Researcher: The target is a CENP-V/GFA domain-containing protein from Alphaproteobacteria.

Target sequence: MHIDGACQCGKITYDAEVDPQDVAICHCTDCQRLTGTAYRVTVSAQRSRFHITSGEPKLYVKTADNGRRRLQFFCSDCGSPIYTTGEDEDAEQVGIRLGTVNQRQEL

Starting antibody Fv: VH: EVQLVQSGGDLVQPGGSLRLSCAVSGFSISDHYMTWVRQAPGRGLEWVSLITPVGKLYYADSVKGRFTISRDNSKNTLYLQMNSLRVEDTAVYYCARMGMPKVPVGQLDYWGQGTLVTVSS VL: DIQMTQSPSALSASVGDRVTITCQASQDIKDYLNWYQQKPGKAPKLLIYDASRLQTGVPSRFSGGGSGTDFTFTISSLQPEDIATYYCHQTRSYRTTFGQGTKVELK

The two are predicted to dock like this:
């Protein structure tokens, strides 16, 4: 399924190919703080099928309890979270924050 | 406007040391994978070293133990410290940015102008 | 390390000709392959990334294809300004590697 998306201010845009069945929800307190809502929703894409088409996201690094790092990318102008990924082998997939996806109603 | 401005190239003798600099404007180097790539005269491109946004360091086998990649985020500058230099290290050295913050690596979308390092007696 | 082998090492062609360069990886790299153009005395310039995606500002006469181990780069109609050396580049591994280059000259 082809999707595209943007941050609230429009500075950052992207496109991707996703599987609509790969939507994940997280209710942990870190996800609540990072999103400012009761849960985080992401849709997964292979890294070679996810492309920033405009703008440059800002990075926030979160270290999980197991010592693995998650790279959190957001718009530095408007604060919209865009995507997250892991390091090394964990970087084969990116998690796109559903709220920025133009096709979010179909997911 | 994105710019990567390199300096520090010189003529050195075998066994010598040299530090290359890559001053960056137009983006924050702490948000990207930053890379050194070299090109010996008349030859192809060879990856040398990589620093990740979280500060992990990677090296080609040919330079491991002799070269050190580093950065100063407050000056937005990437460095390559080259020790125990050999004649085969003679090359134009490029710094480059990874275009998308994809891990482990991605395409190199902005390059510095290159700086020549010559190692000879 | 993943070895990248380009063919041919050099070619001569006329303005308007279709030029094809191939790149073979020593193991499966999915679509994590990029193509660069380098003119004498200049830094390389990114043309194509993730096997087939055209970098912003690159003319549409340039294209890429393939996946796995076998990749192609095509100039549909050679122009005088396309005289350069072209490199493929795998980014499947952090230990990224380049092909040896293909020099394109005018007849």
């Amino acid at each position: 399924m082809h999707i595209d998306g943007a941050c609230q201010c429009g500075k950052i845009t992207y496109d991707a190919e996703v599987d609509p069945q790969d939507v994940a929800i997280c209710h942990c307190t870190d996800c609540q703080r990072l999103t400012g809502t009761a849960y985080r929703v992401t849709v997964s894409a292979q890294r070679s099928r996810f492309h920033i088409t405009s703008g440059e996201p800002k990075l926030y690094v979160k270290t999980a309890d197991n010592g693995r790092r998650r790279l959190q990318f957001f718009c530095s102008d408007c604060g919209s979270p865009i995507y997250t990924t892991g390091e090394d082998e964990d970087a084969e997939q990116v998690g796109i924050r559903l709220g920025t996806v133009n096709q979010r109603q179909e997911l | 406007e994105v710019q990567l401005v390199q300096s520090g190239g010189d003529l050195v003798q075998p066994g010598g040391s040299l530090r290359l600099s890559c001053a960056v404007s137009g983006f924050s180097i702490s948000d990207h994978y930053m890379t050194w790539v070299r090109q010996a005269p008349g030859r192809g491109l060879e990856w040398v070293s990589l620093i990740t946004p979280v500060g992990k360091l990677y090296y080609a086998d040919s330079v491991k133990g002799r070269f050190t990649i580093s950065r100063d985020n407050s000056k937005n500058t990437l460095y390559l410290q080259m020790n125990s230099l050999r004649v085969e290290d003679t090359a134009v050295y490029y710094c480059a940015r990874m275009g998308m913050p994809k891990v482990p690596v991605g395409q190199l979308d902005y390059w510095g102008q290159g700086t020549l390092v010559t190692v000879s007696s | 390390d993943i070895q990248m082998t380009q063919s041919p090492s050099a070619l001569s062609a006329s303005v308007g000709d279709r030029v094809t360069i191939t790149c073979q990886a020593s193991q499966d790299i999915k679509d994590y392959l990029n193509w660069y153009q380098q003119k004498p005395g200049k830094a390389p310039k990114l043309l194509i990334y993730d096997a087939s995606r055209l970098q912003t500002g690159v003319p549409s006469r340039f294209s890429g294809g393939g996946s796995g181990t076998d990749f192609t780069f095509t100039i549909s109609s050679l122009q005088p300004e396309d005289i350069a050396t072209y490199y493929c580049h795998q980014t499947r591994s952090y230990r990224t590697t380049f092909g040896q280059g293909t020099k394109v000259e005018l007849k």

Modeller: All structures and outcomes here are computed, not measured.

Researcher: Numbering each chain sequentially, with H: for heavy, L: for light and target residues unprefixed, does H:Phe27 to Ser preserve binding?

Modeller: Predicted binding is preserved and improved, making this the running best. Phenylalanine had no steady target contact, and serine only grazes Glu56, while H:Lys102 stops packing against Arg47. These contacts don't explain the gain.

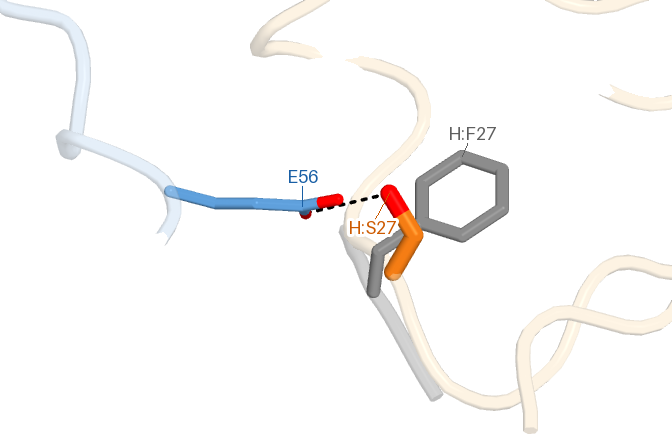
H:Phe27 to Ser near Glu56, with the old side chain gray, the new one orange and target residues blue. The close-ups each come from a single predicted structure, whose polar contacts are dashed; the discussion ignores those that don't recur across predictions.

Researcher: What affinity change is expected from H:Met100 to Leu, H:Pro101 to Asn, H:Lys102 to Arg and L:Arg53 to Gln?

Modeller: A predicted increase, so all four carry forward. Asparagine rests against Ile52 and forms a backbone-to-backbone hydrogen bond with it, perhaps using the amide hydrogen proline lacks. Leucine keeps methionine's Pro57 contact but not Glu56. H:Arg102 bonds to Ser48's backbone and meets His51, while L:Gln53 gives up His51 and the Asp15 salt bridge. No mutation's share is isolated.

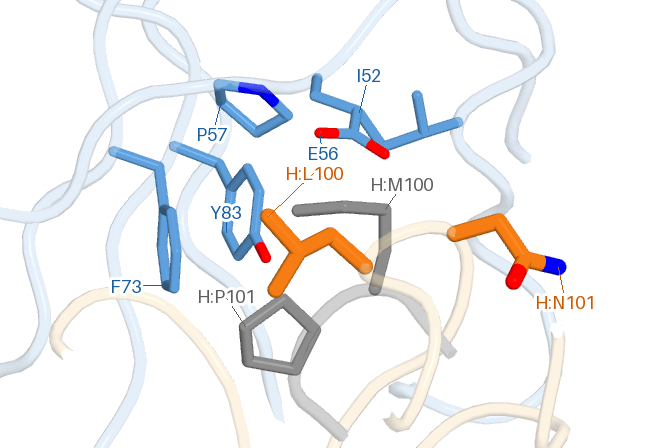
H:Met100 to Leu and H:Pro101 to Asn beside Ile52, Glu56 and Pro57.

Researcher: How would H:Thr52 to Ser, H:Leu100 to Phe, H:Asn101 to Tyr and H:Val105 to Tyr change engagement?

Modeller: They greatly weaken predicted engagement. Phenylalanine adds Glu56 and Phe73 contacts, H:Tyr105 bonds to Arg47 and Asp88, and H:Ser52 stays uninvolved. However, the bonds to the Ile52 and Ser48 backbones disappear. Three new rings may crowd this loop, CDR-H3.

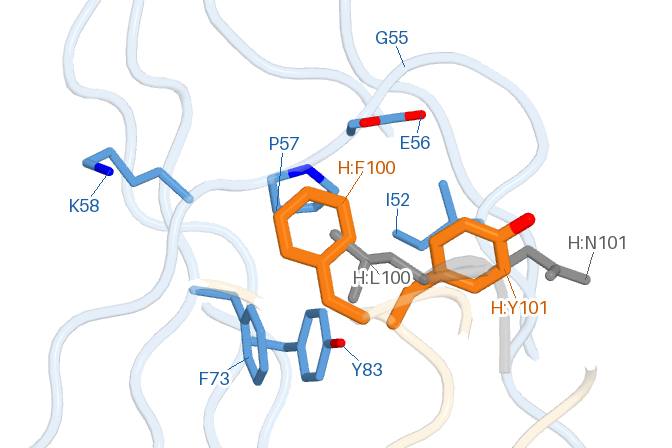
H:Leu100 to Phe and H:Asn101 to Tyr near Ile52, Pro57 and Phe73.

Researcher: Is binding preserved with H:Ser30 to Asn, H:Asp31 to Ala, H:Asn101 to Met and H:Pro104 to Glu?

Modeller: No, predicted binding falls sharply, and no reliable pose emerges. The old residues touched Lys58, Leu59, Ile52 and Arg47. Alanine cannot keep aspartate's Lys58 salt bridge, but the cause remains uncertain.

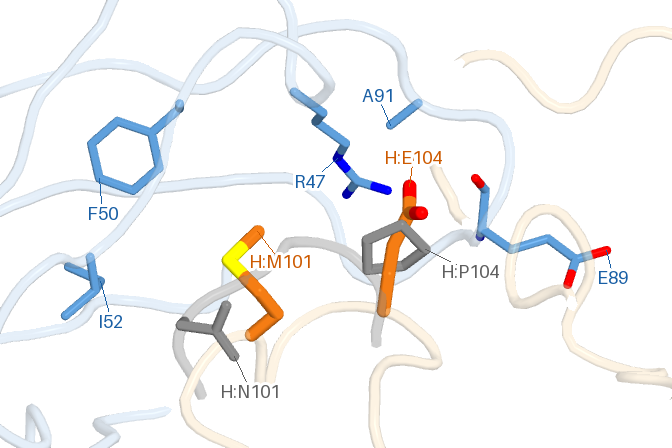
H:Asn101 to Met and H:Pro104 to Glu, overlaid on the earlier pose near Arg47, Ile52 and Glu89.

Researcher: What should L:Asp31 to Asn and L:Arg92 to Lys do to affinity?

Modeller: A decrease is predicted. Asparagine bonds to Ser48's backbone and lysine brushes Glu89, but H:Arg102 loses Ser48 and His51, and H:Val103 leaves Arg47. The two chains may be competing for Ser48.

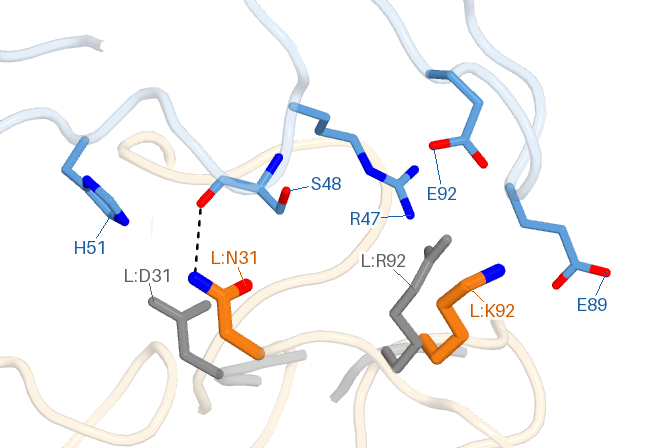
L:Asp31 to Asn and L:Arg92 to Lys with Ser48, His51 and Glu89.

Researcher: How would H:Ser28 to Thr and L:Tyr32 to Leu affect engagement?

Modeller: Modelled engagement is much weaker. Threonine skims Lys58 as serine did, whereas leucine loses tyrosine's packing against Ser48. Reaching that target loop may take a broad ring.

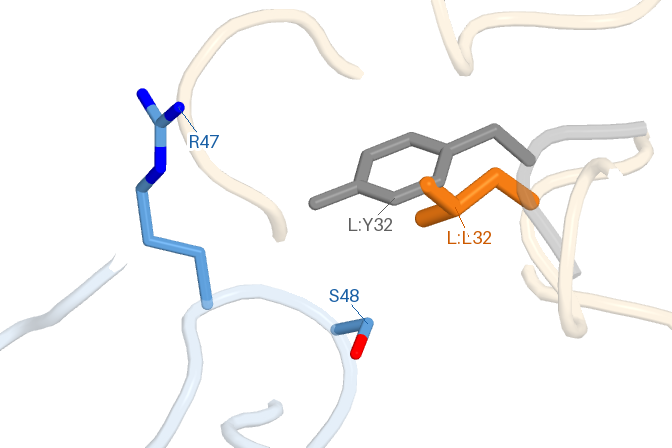
L:Tyr32 to Leu beside Arg47 and Ser48.

Researcher: Does binding hold with H:Asp31 to Asn and H:Val105 to Pro?

Modeller: Yes, predicted binding is essentially preserved, and the running best stands. Neutral asparagine gives up the Lys58 salt bridge and Leu59 backbone bond, while proline gains packing against Glu89. Neighbouring CDR-H3 contacts shift too, so gains and losses may cancel.

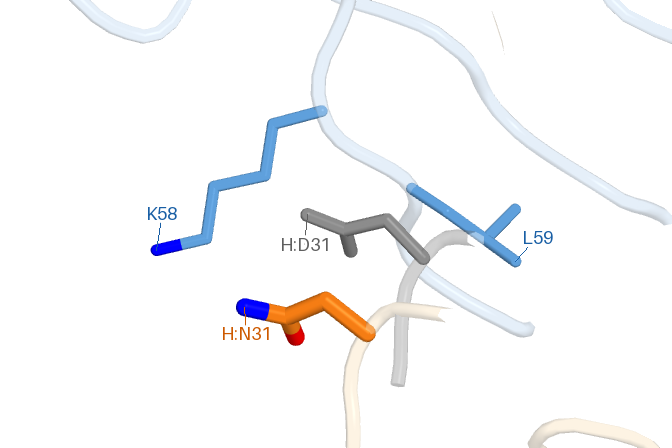
H:Asp31 to Asn beside Lys58 and Leu59.

Researcher: What is the expected affinity change for H:His32 to Tyr, H:Val103 to Asp and L:Lys30 to Gly?

Modeller: A large predicted decrease, without a trustworthy pose. Histidine lay near Glu56, lysine against Ser48, and valine among Arg47, Tyr83, Thr85 and Val94. Burying a charge in valine's place could be costly, though the other mutations may contribute.

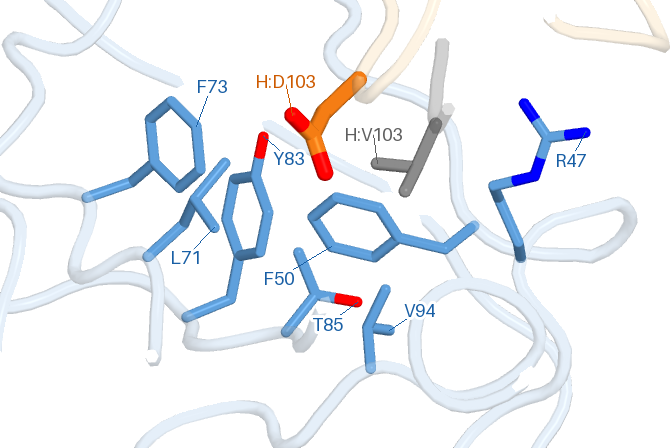
H:Val103 to Asp among Arg47, Tyr83, Thr85 and Val94.

Researcher: How would engagement respond to H:Asp31 to Asn, H:His32 to Arg and L:Arg92 to Lys?

Modeller: Predicted engagement strengthens, giving a new running best. The long, positive arginine forms a salt bridge with Glu56, which histidine hardly reached. Asparagine trades aspartate's polar contacts for packing against Leu59, and lysine grazes Glu89. Those two mutations appeared earlier without a gain, which suggests the new bridge matters without isolating it.

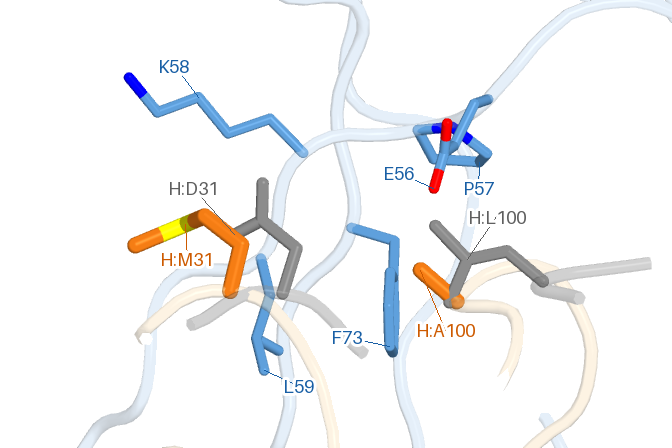
H:Leu100 to Ala and H:Asp31 to Met near Pro57, Lys58 and Leu59.

Researcher: Stepping back to the variant that precedes that one, built on the running best that still has H:Asp31 and H:His32, is binding preserved with H:Ser28 to Thr, H:Asp31 to Met, H:Leu100 to Ala and L:Asp50 to Glu?

Modeller: No, predicted binding is far lower, with no dependable pose. H:Ser28 and L:Asp50 only brushed the target. Methionine cannot form the Lys58 salt bridge, and alanine may be too short for Pro57. It is the variant with H:Asn31, H:Arg32 and L:Lys92 that carries forward.

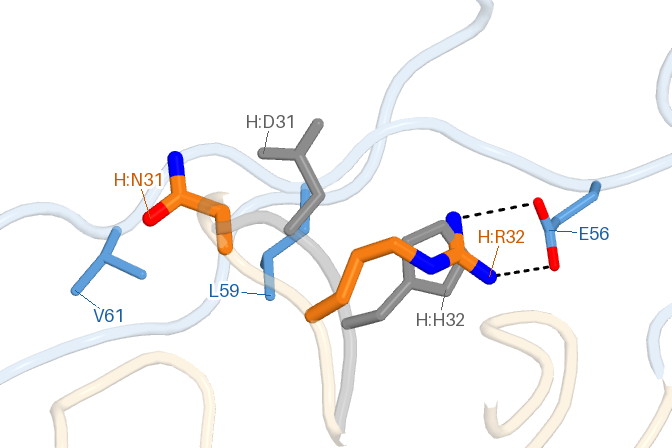
H:Asp31 to Asn and H:His32 to Arg near Glu56 and Leu59, with the old binder overlaid on the new pose.

Researcher: From there, what affinity change is expected for H:Arg32 to Tyr and L:Tyr32 to Asp?

Modeller: A large computed decrease. The Glu56 salt bridge becomes a hydrogen bond with packing, while aspartate swaps Ser48 packing for an Arg47 salt bridge. That new charge pair apparently cannot replace what is lost.

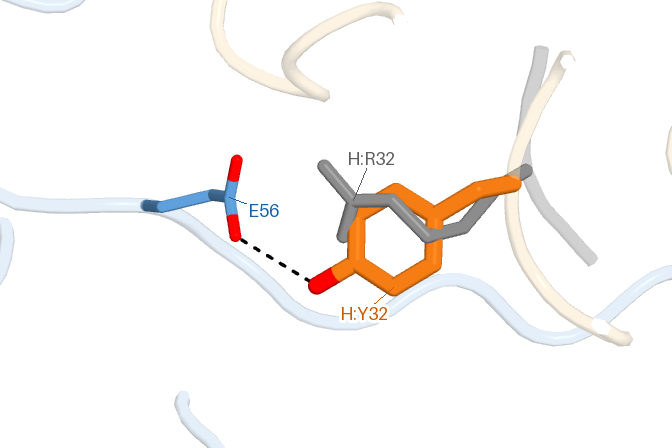
H:Arg32 to Tyr beside Glu56.

Researcher: How would H:Leu108 to Ile and L:Tyr32 to Trp change engagement?

Modeller: They strengthen predicted engagement, and both are kept. Tryptophan covers Arg47 as well as Ser48, plausibly through its larger ring, although H:Arg102 loses its Ser48 bond. Neither residue at H:108 makes steady target contact, but an indirect effect is possible.

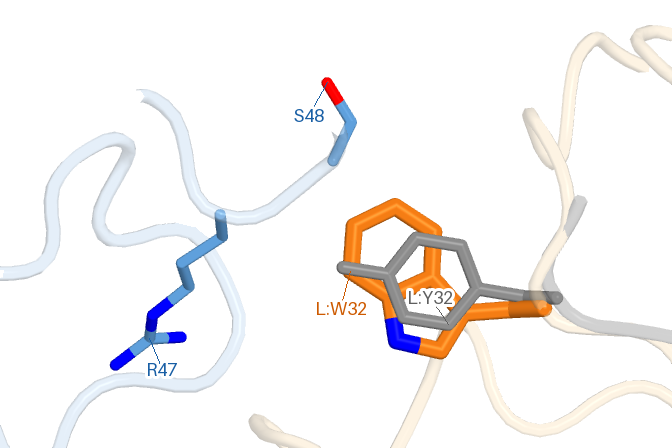
L:Tyr32 to Trp beside Arg47 and Ser48.

Researcher: Is binding preserved with H:Asn31 to Gln, H:Lys56 to Arg and H:Pro104 to Val?

Modeller: No, it is predicted to drop steeply. Glutamine adds a Leu59 backbone bond, arginine bridges to Glu87 near positive Arg69 as lysine did, and valine meets Arg47 where proline met Glu89. The contacts don't explain so large a loss.

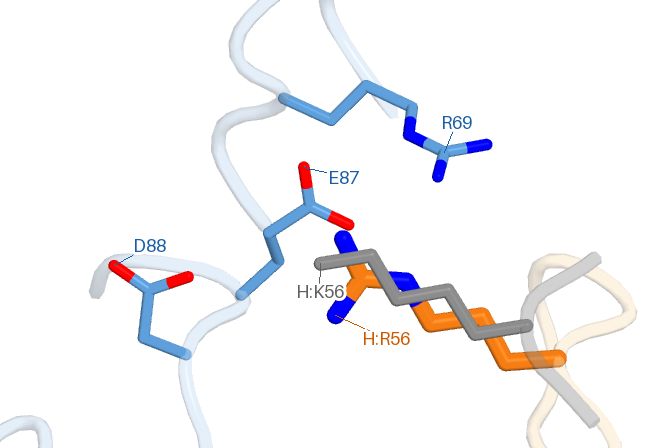
H:Lys56 to Arg among Arg69, Glu87 and Asp88.

Researcher: What should H:Leu100 to Phe, H:Asn101 to Gly and H:Arg102 to Pro do to affinity?

Modeller: A large decrease is expected. Phenylalanine retains leucine's packing but loses its backbone bond to Glu56, and glycine abandons Ile52. Proline settles against Arg47, while H:Val103 leaves Phe73 and H:Lys56 loses its Glu87 bridge. Adjacent glycine and proline may reshape the loop.

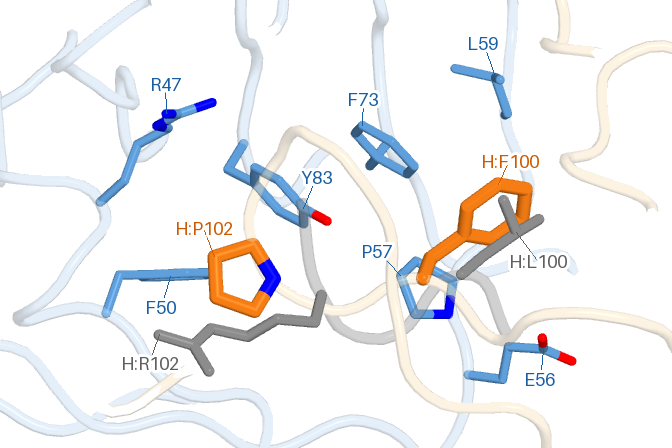
H:Leu100 to Phe and H:Arg102 to Pro near Arg47, Glu56 and Phe73.

Researcher: How would H:Val105 to Pro and L:Thr96 to Val affect engagement?

Modeller: Modelled engagement strengthens, and both join the running best. Neither position steadily touches the target before or after. Elsewhere, H:Asn31 bonds to Leu59's backbone, H:Val54 reaches Glu87 and H:Val103 reaches Leu71, suggesting an indirect effect on loop shape.

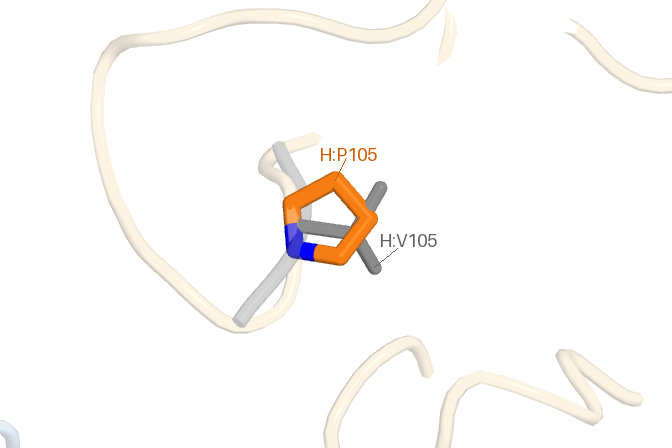
H:Val105 to Pro, with no target residue close enough to draw.

Researcher: Does binding hold with H:Asn101 to Pro and L:Lys92 to Arg?

Modeller: No, predicted binding is greatly reduced, and the binder cannot be placed reliably. Asparagine lay against Ile52, while lysine only skimmed Glu89. Both mutations restore starting residues, so their effect probably depends on the surrounding changes.

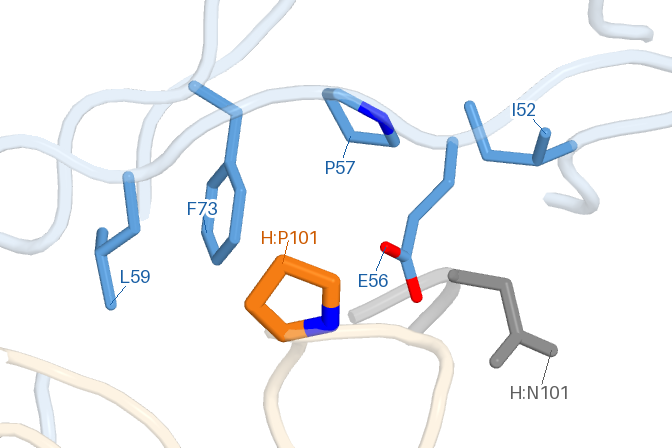
H:Asn101 to Pro, overlaid on the earlier pose near Ile52, Glu56 and Phe73.

Researcher: Which design is best overall?

Modeller: The one that added H:Pro105 and L:Val96: VH: EVQLVQSGGDLVQPGGSLRLSCAVSGSSISNRYMTWVRQAPGRGLEWVSLITPVGKLYYADSVKGRFTISRDNSKNTLYLQMNSLRVEDTAVYYCARMGLNRVPPGQIDYWGQGTLVTVSS VL: DIQMTQSPSALSASVGDRVTITCQASQDIKDWLNWYQQKPGKAPKLLIYDASQLQTGVPSRFSGGGSGTDFTFTISSLQPEDIATYYCHQTKSYRVTFGQGTKVELK

It is predicted to bind far better than the start, with a confidently modelled interface.

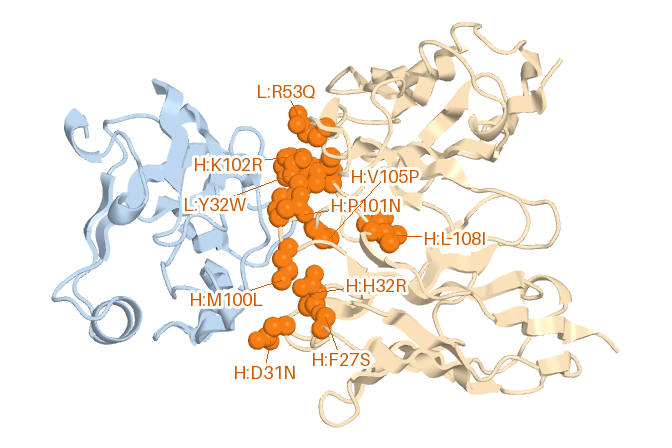
The final complex, with the target pale blue, the binder pale orange and side chains differing from the start as orange spheres.

Researcher: What does this target want from a binder?

Modeller: The predictions favor aliphatic side chains on its strands: H:Leu100 against Leu59 and Phe73, H:Val103 against Leu71, Phe73 and Thr85, and H:Val54 against Val61. Compact amides suit H:101 beside Ile52 and H:31 beside Leu59. The acidic loops favor positive partners, with H:Arg32 and H:Arg97 at Glu56 and H:Lys56 at Glu87 and Asp88. A broad aromatic at L:32 covers Arg47 and Ser48, while H:Pro104, L:Ser93 and L:Tyr94 meet Glu89.

They disfavor small or acidic replacements at L:32, an acid at H:103, phenylalanine or alanine at H:100, and replacing H:Asn101 or H:Pro104. Those mutations all came in combinations, so each warning is an inference.